Target: N-(5'-phosphoribosyl)anthranilate isomerase, from Rhodobacterales: MTQLRPVTANDQWLNQIFAAKSVQTGGVVRRQVEDVDRKIGRAALELEVRRRGFHLVEAGGQYIVICTRAPLRVLV
Starting nanobody, the first reference: QVQLVESGGGLAQAGGSLRLSCAASGRISSTDDMAWFRQPPGKEREFVAAGLKDYDSTYYADSVKGRFTISRDNAKNTVYLQMNSLKPEDTAVYYCAALPRGGSLFSYSENYWGQGTQVTVSS

Here is the predicted structure of the unmutated complex.
């Protein structure tokens, strides 16, 4: 028996990151560090990225999710 | 069809410990990720801890890191939350969740939820 709990605004915000076309197409999703940390916390984002086999980097005040399971190669 | 039943909640004093259990019935795959959430009085539900199918990969909210430990006993189809050094702000209804592969942590319609167990920590 499955029971559902209400989705909060912060939950919806996180879910939209992974509903983007970029997730389906191997693209990139960017979010401000300050917004992520305030709304859901870094741990929740790390968990979601890891569950999907994607990559997470932080640069220029942003968290950047690279939506592919292919290995990440940093060229510079 | 999956049912999750939490137990082990109750009243504790500050500095004390409780161990929550979440027993799964039905066909929970051993590859499903498991998580604990809590809802403090008058506040939104918040993430507490998760154990990925690889239990070497655990994640904790900053507010509980170092005090709470999630673990899993696959033979018993049970996940645990060991809560040490309890504080009054840990007072909440605690929910166990099973997270199917490919689903979002907060996509509640795709997750399986328990009914919740109350934890109350007095000062």

Every structure and every binding outcome described here is a computer prediction; nothing was measured in a laboratory.

### Tyr59→His and Gly103→Leu

What happens when Tyr59 in CDR2, the second binding loop, becomes His while Gly103 in CDR3, the third, becomes Leu? Predicted affinity is about the same, so the reference stays unchanged. The model cannot place either the old or the new side chains reliably against the target. The contacts therefore offer no explanation, and two effects could be cancelling out.

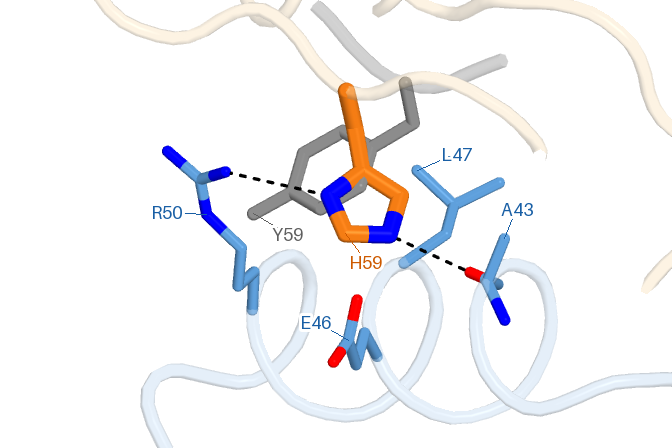
Tyr59→His near the target's Ala43, Glu46, Leu47 and Arg50, with the old side chain gray, the new one orange and the target's residues blue. These views use one predicted model apiece and draw its polar contacts as dashes; the text counts only contacts that most of the models share.

### Leu99→Asp and Leu105→Arg

Can two greasy CDR3 residues be exchanged for charged ones, Leu99→Asp and Leu105→Arg? This variant ranks lower than the reference and is set aside. Neither version has a dependable placement, so no particular contact can be blamed. A plausible reason is that both mutations replace an apolar side chain with a charged one, which is costly to bury. The pair doesn't show which mutation matters more.

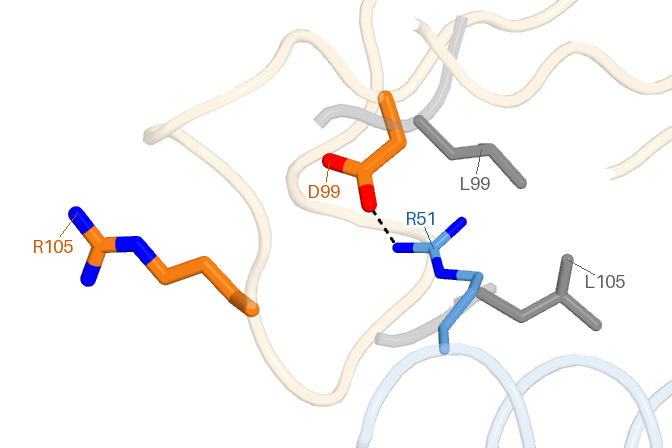
Leu105→Arg and Leu99→Asp near the target's Arg51, with the old binder laid onto the new pose.

### Asp33→Gln

Does the negative charge of Asp33, in CDR1, matter, or will the neutral, polar Gln do? Predicted binding is weaker with Gln, and Asp33 stays in the reference. No reliable contact is modelled before or after the change. Still, the target is rich in arginine, so losing a negative charge may remove a favorable attraction.

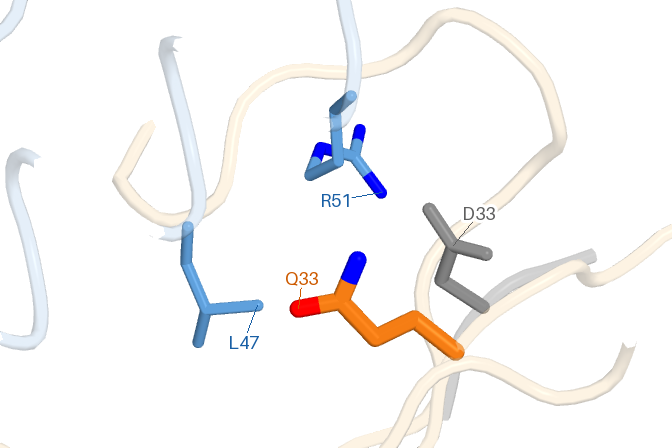
Asp33→Gln near the target's Leu47 and Arg51.

### Ser109→Ile

What does a bulkier, apolar residue do near the end of CDR3, as Ser109→Ile? The mutation is predicted to be harmless, with no real gain, and the reference keeps Ser109. The serine has no trustworthy placement; the isoleucine only grazes the target's Leu4. So slight a contact fits the lack of change.

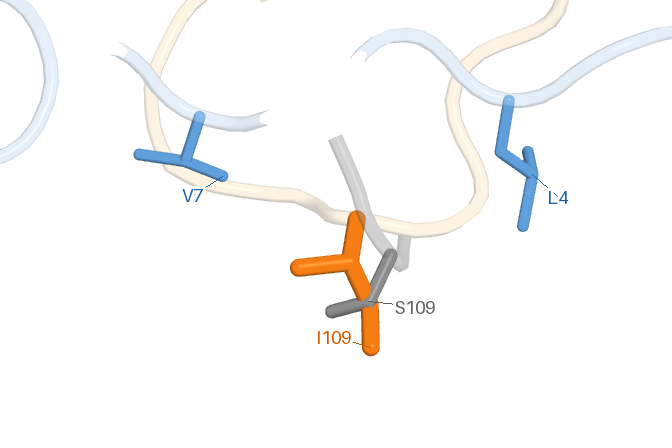
Ser109→Ile near the target's Leu4 and Val7.

### Tyr108→Leu

Is the aromatic ring of Tyr108, in CDR3, needed here, or can Leu stand in? Predicted affinity stays about level, and the reference is kept. Neither side chain is placed with any certainty. Leu gives up both the ring and the hydroxyl, yet the contacts can't show whether either was in use.

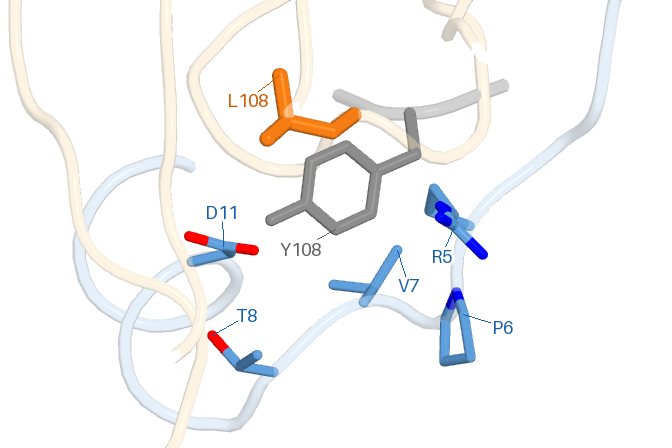
Tyr108→Leu near the target's Arg5, Pro6, Val7, Thr8 and Asp11.

### Tyr108→Met

And if the same residue becomes the long, flexible Met instead? Tyr108→Met also ranks about equal to the reference, which again stays as it was. This time the new side chain has a modelled position, lying against the target's Arg5 and Val7. That contact brings no predicted advantage, and with no reliable position for the tyrosine there is nothing firm to compare it with.

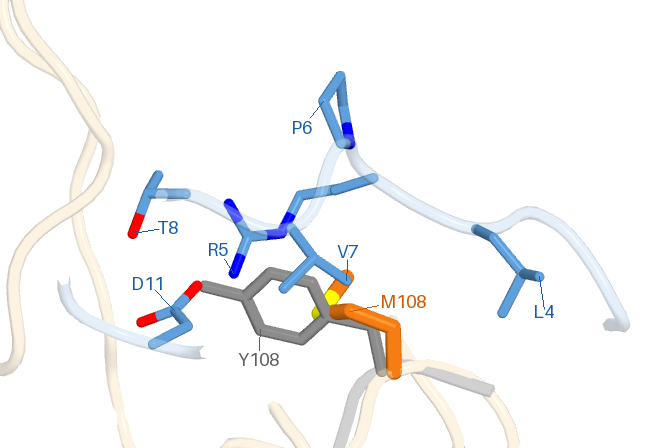
Tyr108→Met near the target's Leu4, Arg5, Pro6, Val7, Thr8 and Asp11.

### Ser107→Asp

How does the interface respond to a negative charge at position 107 of CDR3, through Ser107→Asp? It hardly responds: the variant is predicted to bind about as tightly as the reference, which keeps its serine. Neither residue can be placed dependably, so the contacts don't reveal why the added charge makes so little difference.

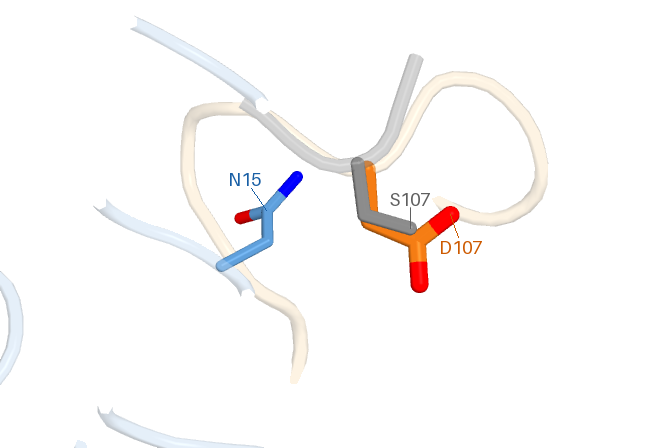
Ser107→Asp near the target's Asn15.

### Gly103→Ala and Ser104→Arg

What if neighboring CDR3 residues change together, Gly103→Ala adding a single methyl group and Ser104→Arg a long, positive side chain? This variant is predicted to bind more tightly, and it becomes the new reference. Where the old residues had no reliable placement, Ala103 now makes a backbone hydrogen bond to the target's Arg51. Arg104 forms a salt bridge with Asp11, and both hydrogen-bonds to and lies along Asn15. The pairing of opposite charges probably helps, but the two mutations are not separated here.

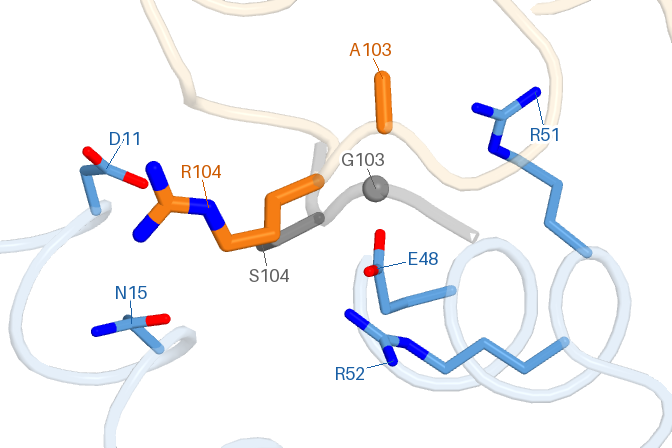
Ser104→Arg and Gly103→Ala near the target's Asp11, Asn15, Glu48, Arg51 and Arg52.

### Ala103→Leu and Tyr108→Phe

Starting from that reference, can Ala103 grow into Leu while Tyr108 loses its hydroxyl as Phe? Predicted affinity is lower, and both mutations are dropped. Ala103's backbone hydrogen bond to Arg51 disappears, and Leu103 rests on Arg52 instead. Tyr108 had hydrogen-bonded to the backbone of Leu4 and covered Leu4 and Arg5; Phe108 moves to Leu14 and Glu48. The whole pose shifts, costing Arg104 its salt bridge with Asp11. Phe cannot replace the hydroxyl's hydrogen bond, which may contribute, but the pair leaves the blame shared.

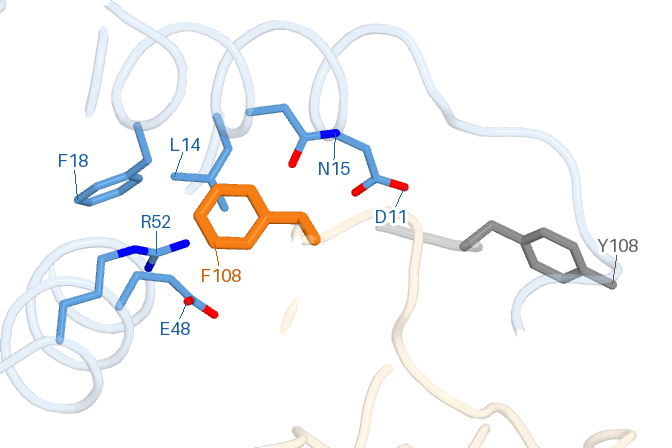
Tyr108→Phe near the target's Asp11, Leu14, Asn15, Phe18, Glu48 and Arg52, with the old binder laid onto the new pose.

### Pro100→Tyr

Would a large aromatic residue serve better than the compact proline at position 100 of CDR3? Pro100→Tyr is predicted to be harmful, so Pro100 remains. The backbone hydrogen bond from position 100 to Arg51 survives, but the pose shifts around it. Arg104 loses its salt bridge with Asp11, while Arg45 and Phe106 both lose their contacts with Asn10. Perhaps the loop depends on proline's stiffness to hold its shape.

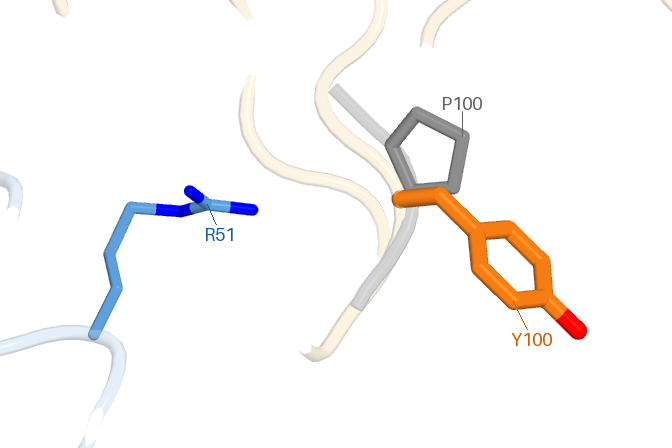
Pro100→Tyr near the target's Arg51.

### Leu105→Glu

Can position 105, in the middle of CDR3, carry a negative charge through Leu105→Glu? The variant ranks lower, and Leu105 is kept. In the reference, this leucine sits against the target's Ala44 and Leu47, and its backbone hydrogen-bonds to Glu48. With Glu the model no longer offers a dependable placement. A charged side chain is a poor match for an apolar patch, and the nearby Glu48 has the same charge.

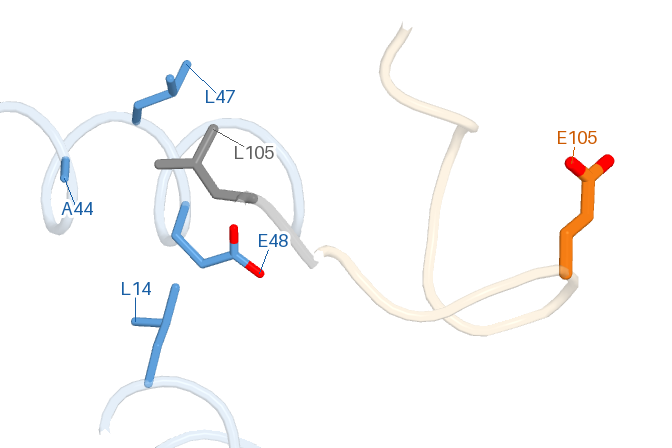
Leu105→Glu near the target's Leu14, Ala44, Leu47 and Glu48, with the variant laid onto the earlier design's pose.

### Leu99→Tyr and Tyr108→Ser

What follows if Leu99 becomes the larger, aromatic Tyr and Tyr108 shrinks to Ser? Predicted binding is far weaker, and the reference is unchanged. Leu99 had rested on the target's Arg51, while Tyr108 had covered Leu4 and Arg5 and hydrogen-bonded to the backbone of Leu4. Neither replacement is placed reliably. Serine is too small to cover the same surface, a likely part of the loss, though the share due to Leu99→Tyr is unknown.

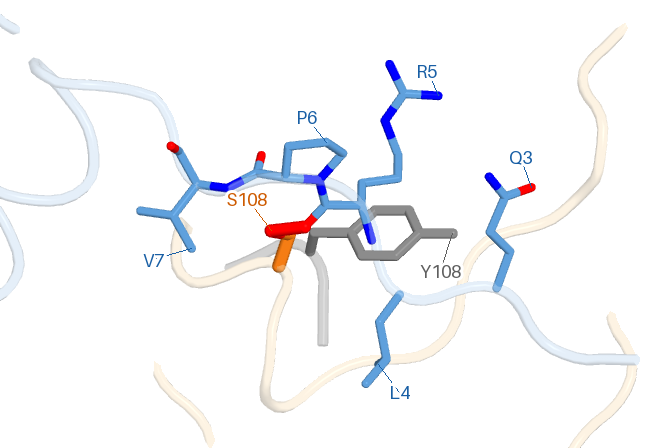
Tyr108→Ser near the target's Gln3, Leu4, Arg5, Pro6 and Val7.

### Ala103→Ile

Does Ala103 tolerate a branched, apolar side chain when it alone changes, to Ile? No: the mutation is predicted to be harmful, and Ala103 stays. Its backbone hydrogen bond to Arg51 is lost, and Ile103 finds no lasting contact. The pose shifts, so that Arg45 now pairs with Asp11 while Arg104 gives up its own salt bridge there. The extra bulk may not fit where alanine does.

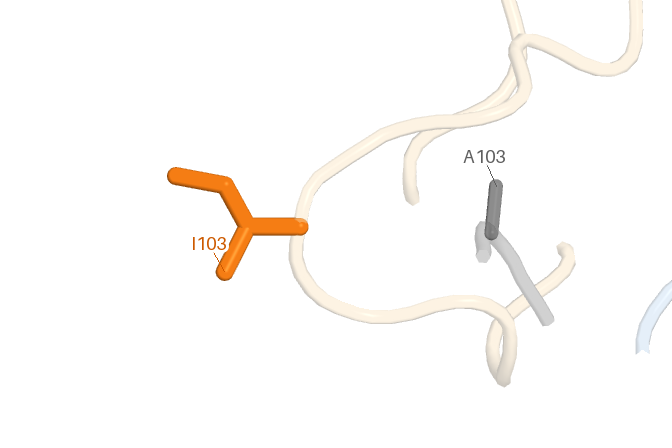
Ala103→Ile, with the old binder laid onto the new pose and no target residue close enough to be drawn.

### Asp32→Tyr

What changes when Asp32, in CDR1, gives up its negative charge for the aromatic ring of Tyr? Predicted affinity is higher, and Tyr32 is carried forward in the new reference. Yet neither residue has a lasting contact with the target. Elsewhere, Tyr108 gains contact with Pro6, while Arg45 and Phe106 lose theirs with Asn10. These mixed changes don't account for the improvement.

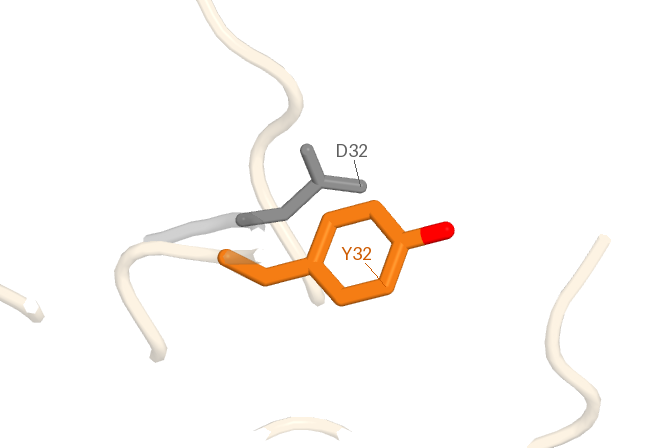
Asp32→Tyr, with no target residue close enough to be drawn.

### Pro100→Arg

If Tyr is not suited to position 100, how does a long, positive side chain fare, as Pro100→Arg? It ranks far lower, and Pro100 stays in the reference. The backbone hydrogen bond to Arg51 is still there, and Leu105 even gains contact with Leu14. Bringing a positive charge close to the target's Arg51 may be what costs so much, since like charges repel.

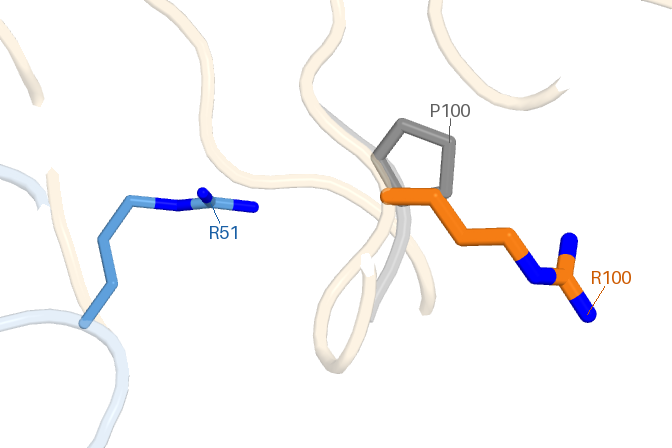
Pro100→Arg near the target's Arg51, with the old binder laid onto the new pose.

### Leu52→Gly and Ser109→Ile

What is the effect of stripping the side chain from Leu52, in CDR2, by changing it to Gly, alongside Ser109→Ile? The variant is predicted to bind more weakly, and neither mutation is kept. Leu52 had lain against the target's Leu47; Gly52 has no lasting contact, and nearby Ala50 loses its own hold on Leu47. Position 109 merely brushes Leu4 either way. The missing apolar surface at 52 is the likelier cause, though the pair doesn't prove it.

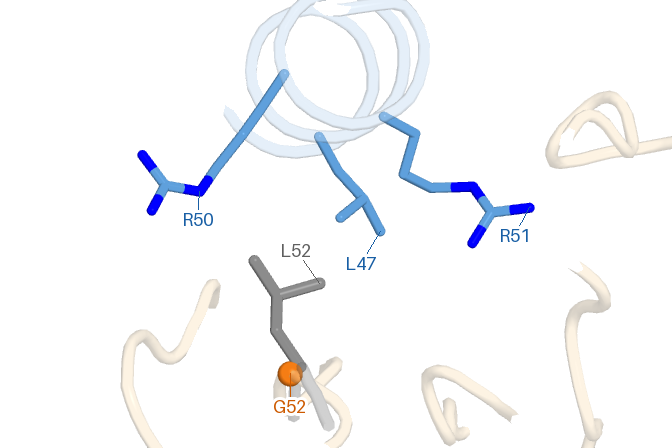
Leu52→Gly near the target's Leu47, Arg50 and Arg51.

### Ser57→Asp

Could a negative charge in CDR2, through Ser57→Asp, make use of the target's arginines? Predicted binding is essentially unchanged, and Ser57 stays. The serine only skims Arg50, whereas Asp57 forms a salt bridge with it. A new salt bridge need not bring a net gain: both charges must shed water to meet, which may cancel the benefit.

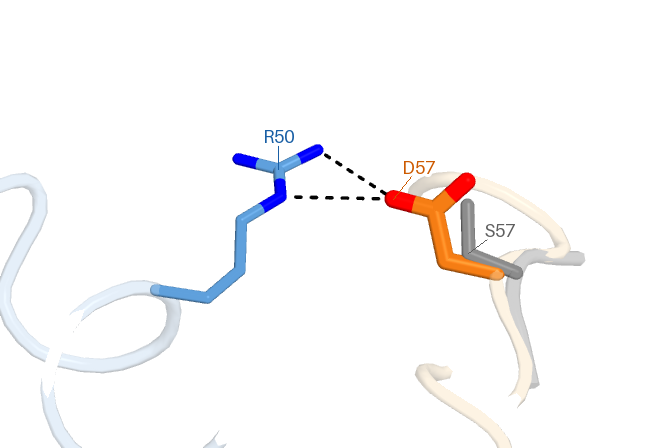
Ser57→Asp near the target's Arg50.

### Leu52→Tyr and Ser107→Tyr

Can two tyrosines, Leu52→Tyr in CDR2 and Ser107→Tyr in CDR3, add useful aromatic surface? Predicted affinity falls sharply, and the reference is retained. Leu52 had rested on Leu47, and Ser107 had just reached Asp11; neither tyrosine gets a trustworthy placement. Two bulky rings may be too much for the space available, but the contacts cannot say which one does the damage.

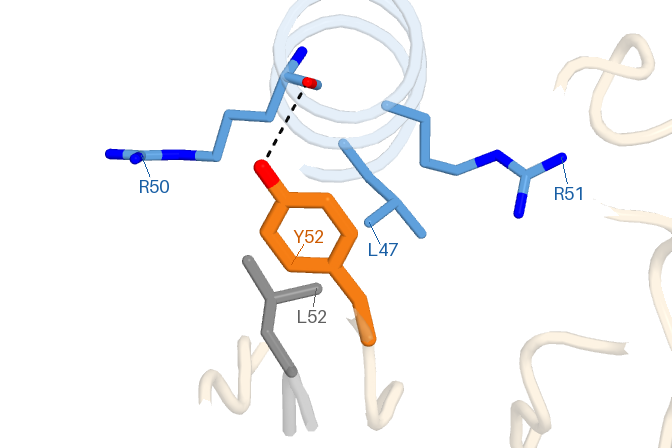
Leu52→Tyr near the target's Leu47, Arg50 and Arg51.

### Leu105→Ile

What if position 105 stays apolar and only its shape changes, from Leu to the branched Ile? Predicted binding is stronger, and Ile105 enters the reference. The contacts with Ala44 and Leu47 and the backbone hydrogen bond to Glu48 all persist, while Ile105 also reaches Leu14. Phe106 gains contact with Asn10, although Glu44 loses its contact with Thr8. A better fit to the apolar patch is a reasonable inference.

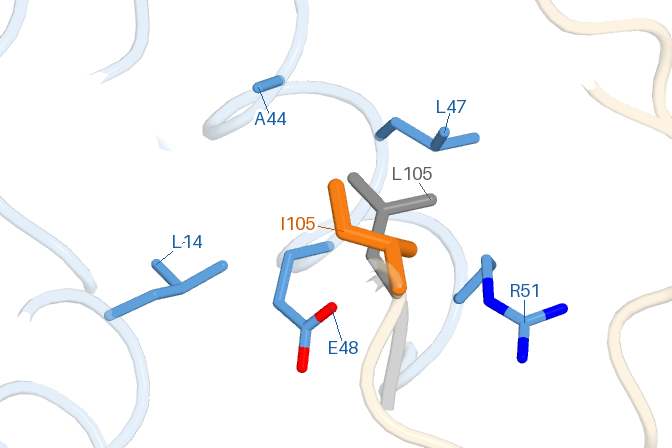
Leu105→Ile near the target's Leu14, Ala44, Leu47, Glu48 and Arg51.

### What this target wants from a binder

Which design ends up ranked highest? It is the last reference, which carries Asp32→Tyr, Gly103→Ala, Ser104→Arg and Leu105→Ile, and its predicted affinity is far higher than the starting design's. Its modelled interface deserves moderate confidence.

Final design: QVQLVESGGGLAQAGGSLRLSCAASGRISSTYDMAWFRQPPGKEREFVAAGLKDYDSTYYADSVKGRFTISRDNAKNTVYLQMNSLKPEDTAVYYCAALPRGARIFSYSENYWGQGTQVTVSS

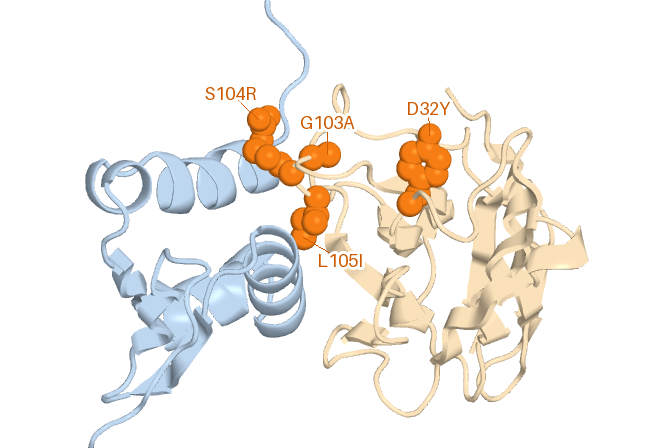
The whole final complex, with the target pale blue, the binder pale orange and the side chains that differ from the start shown as orange spheres.

Which positions carry the interface, and what does each need? At the center, the predictions favor an apolar, well-fitted side chain at 105, against the target's Leu14, Ala44 and Leu47. Ile does better than Leu, Glu does worse, and Arg was tried only in a losing pair. Phe106 and the framework residue Phe47 extend this greasy contact.

Around it, charge matters. Arg104 pairs with the target's Asp11, and Asp33 with Arg51; replacing Asp33 with Gln lowers the ranking. Extra charge is not automatically useful, as Ser57→Asp shows.

Position 103 favors something small: Ile is harmful in the later pose, and Leu loses there in a pair, though Leu was harmless in a pair on the starting design. Pro100 is best left alone, since both Tyr and Arg are harmful. Leu52 and Leu99 appear to need their apolar side chains, but every test of them came in a pair. Tyr108 is less clear: Leu and Met were harmless early on, while Phe and Ser appeared only in losing pairs later.

What should be avoided? The predictions speak against charge facing the apolar patch, added positive charge beside the target's arginines, and bulk where the loop is tightly placed. The benefit of Tyr32 remains unexplained, so it is better treated as an observation than as a rule.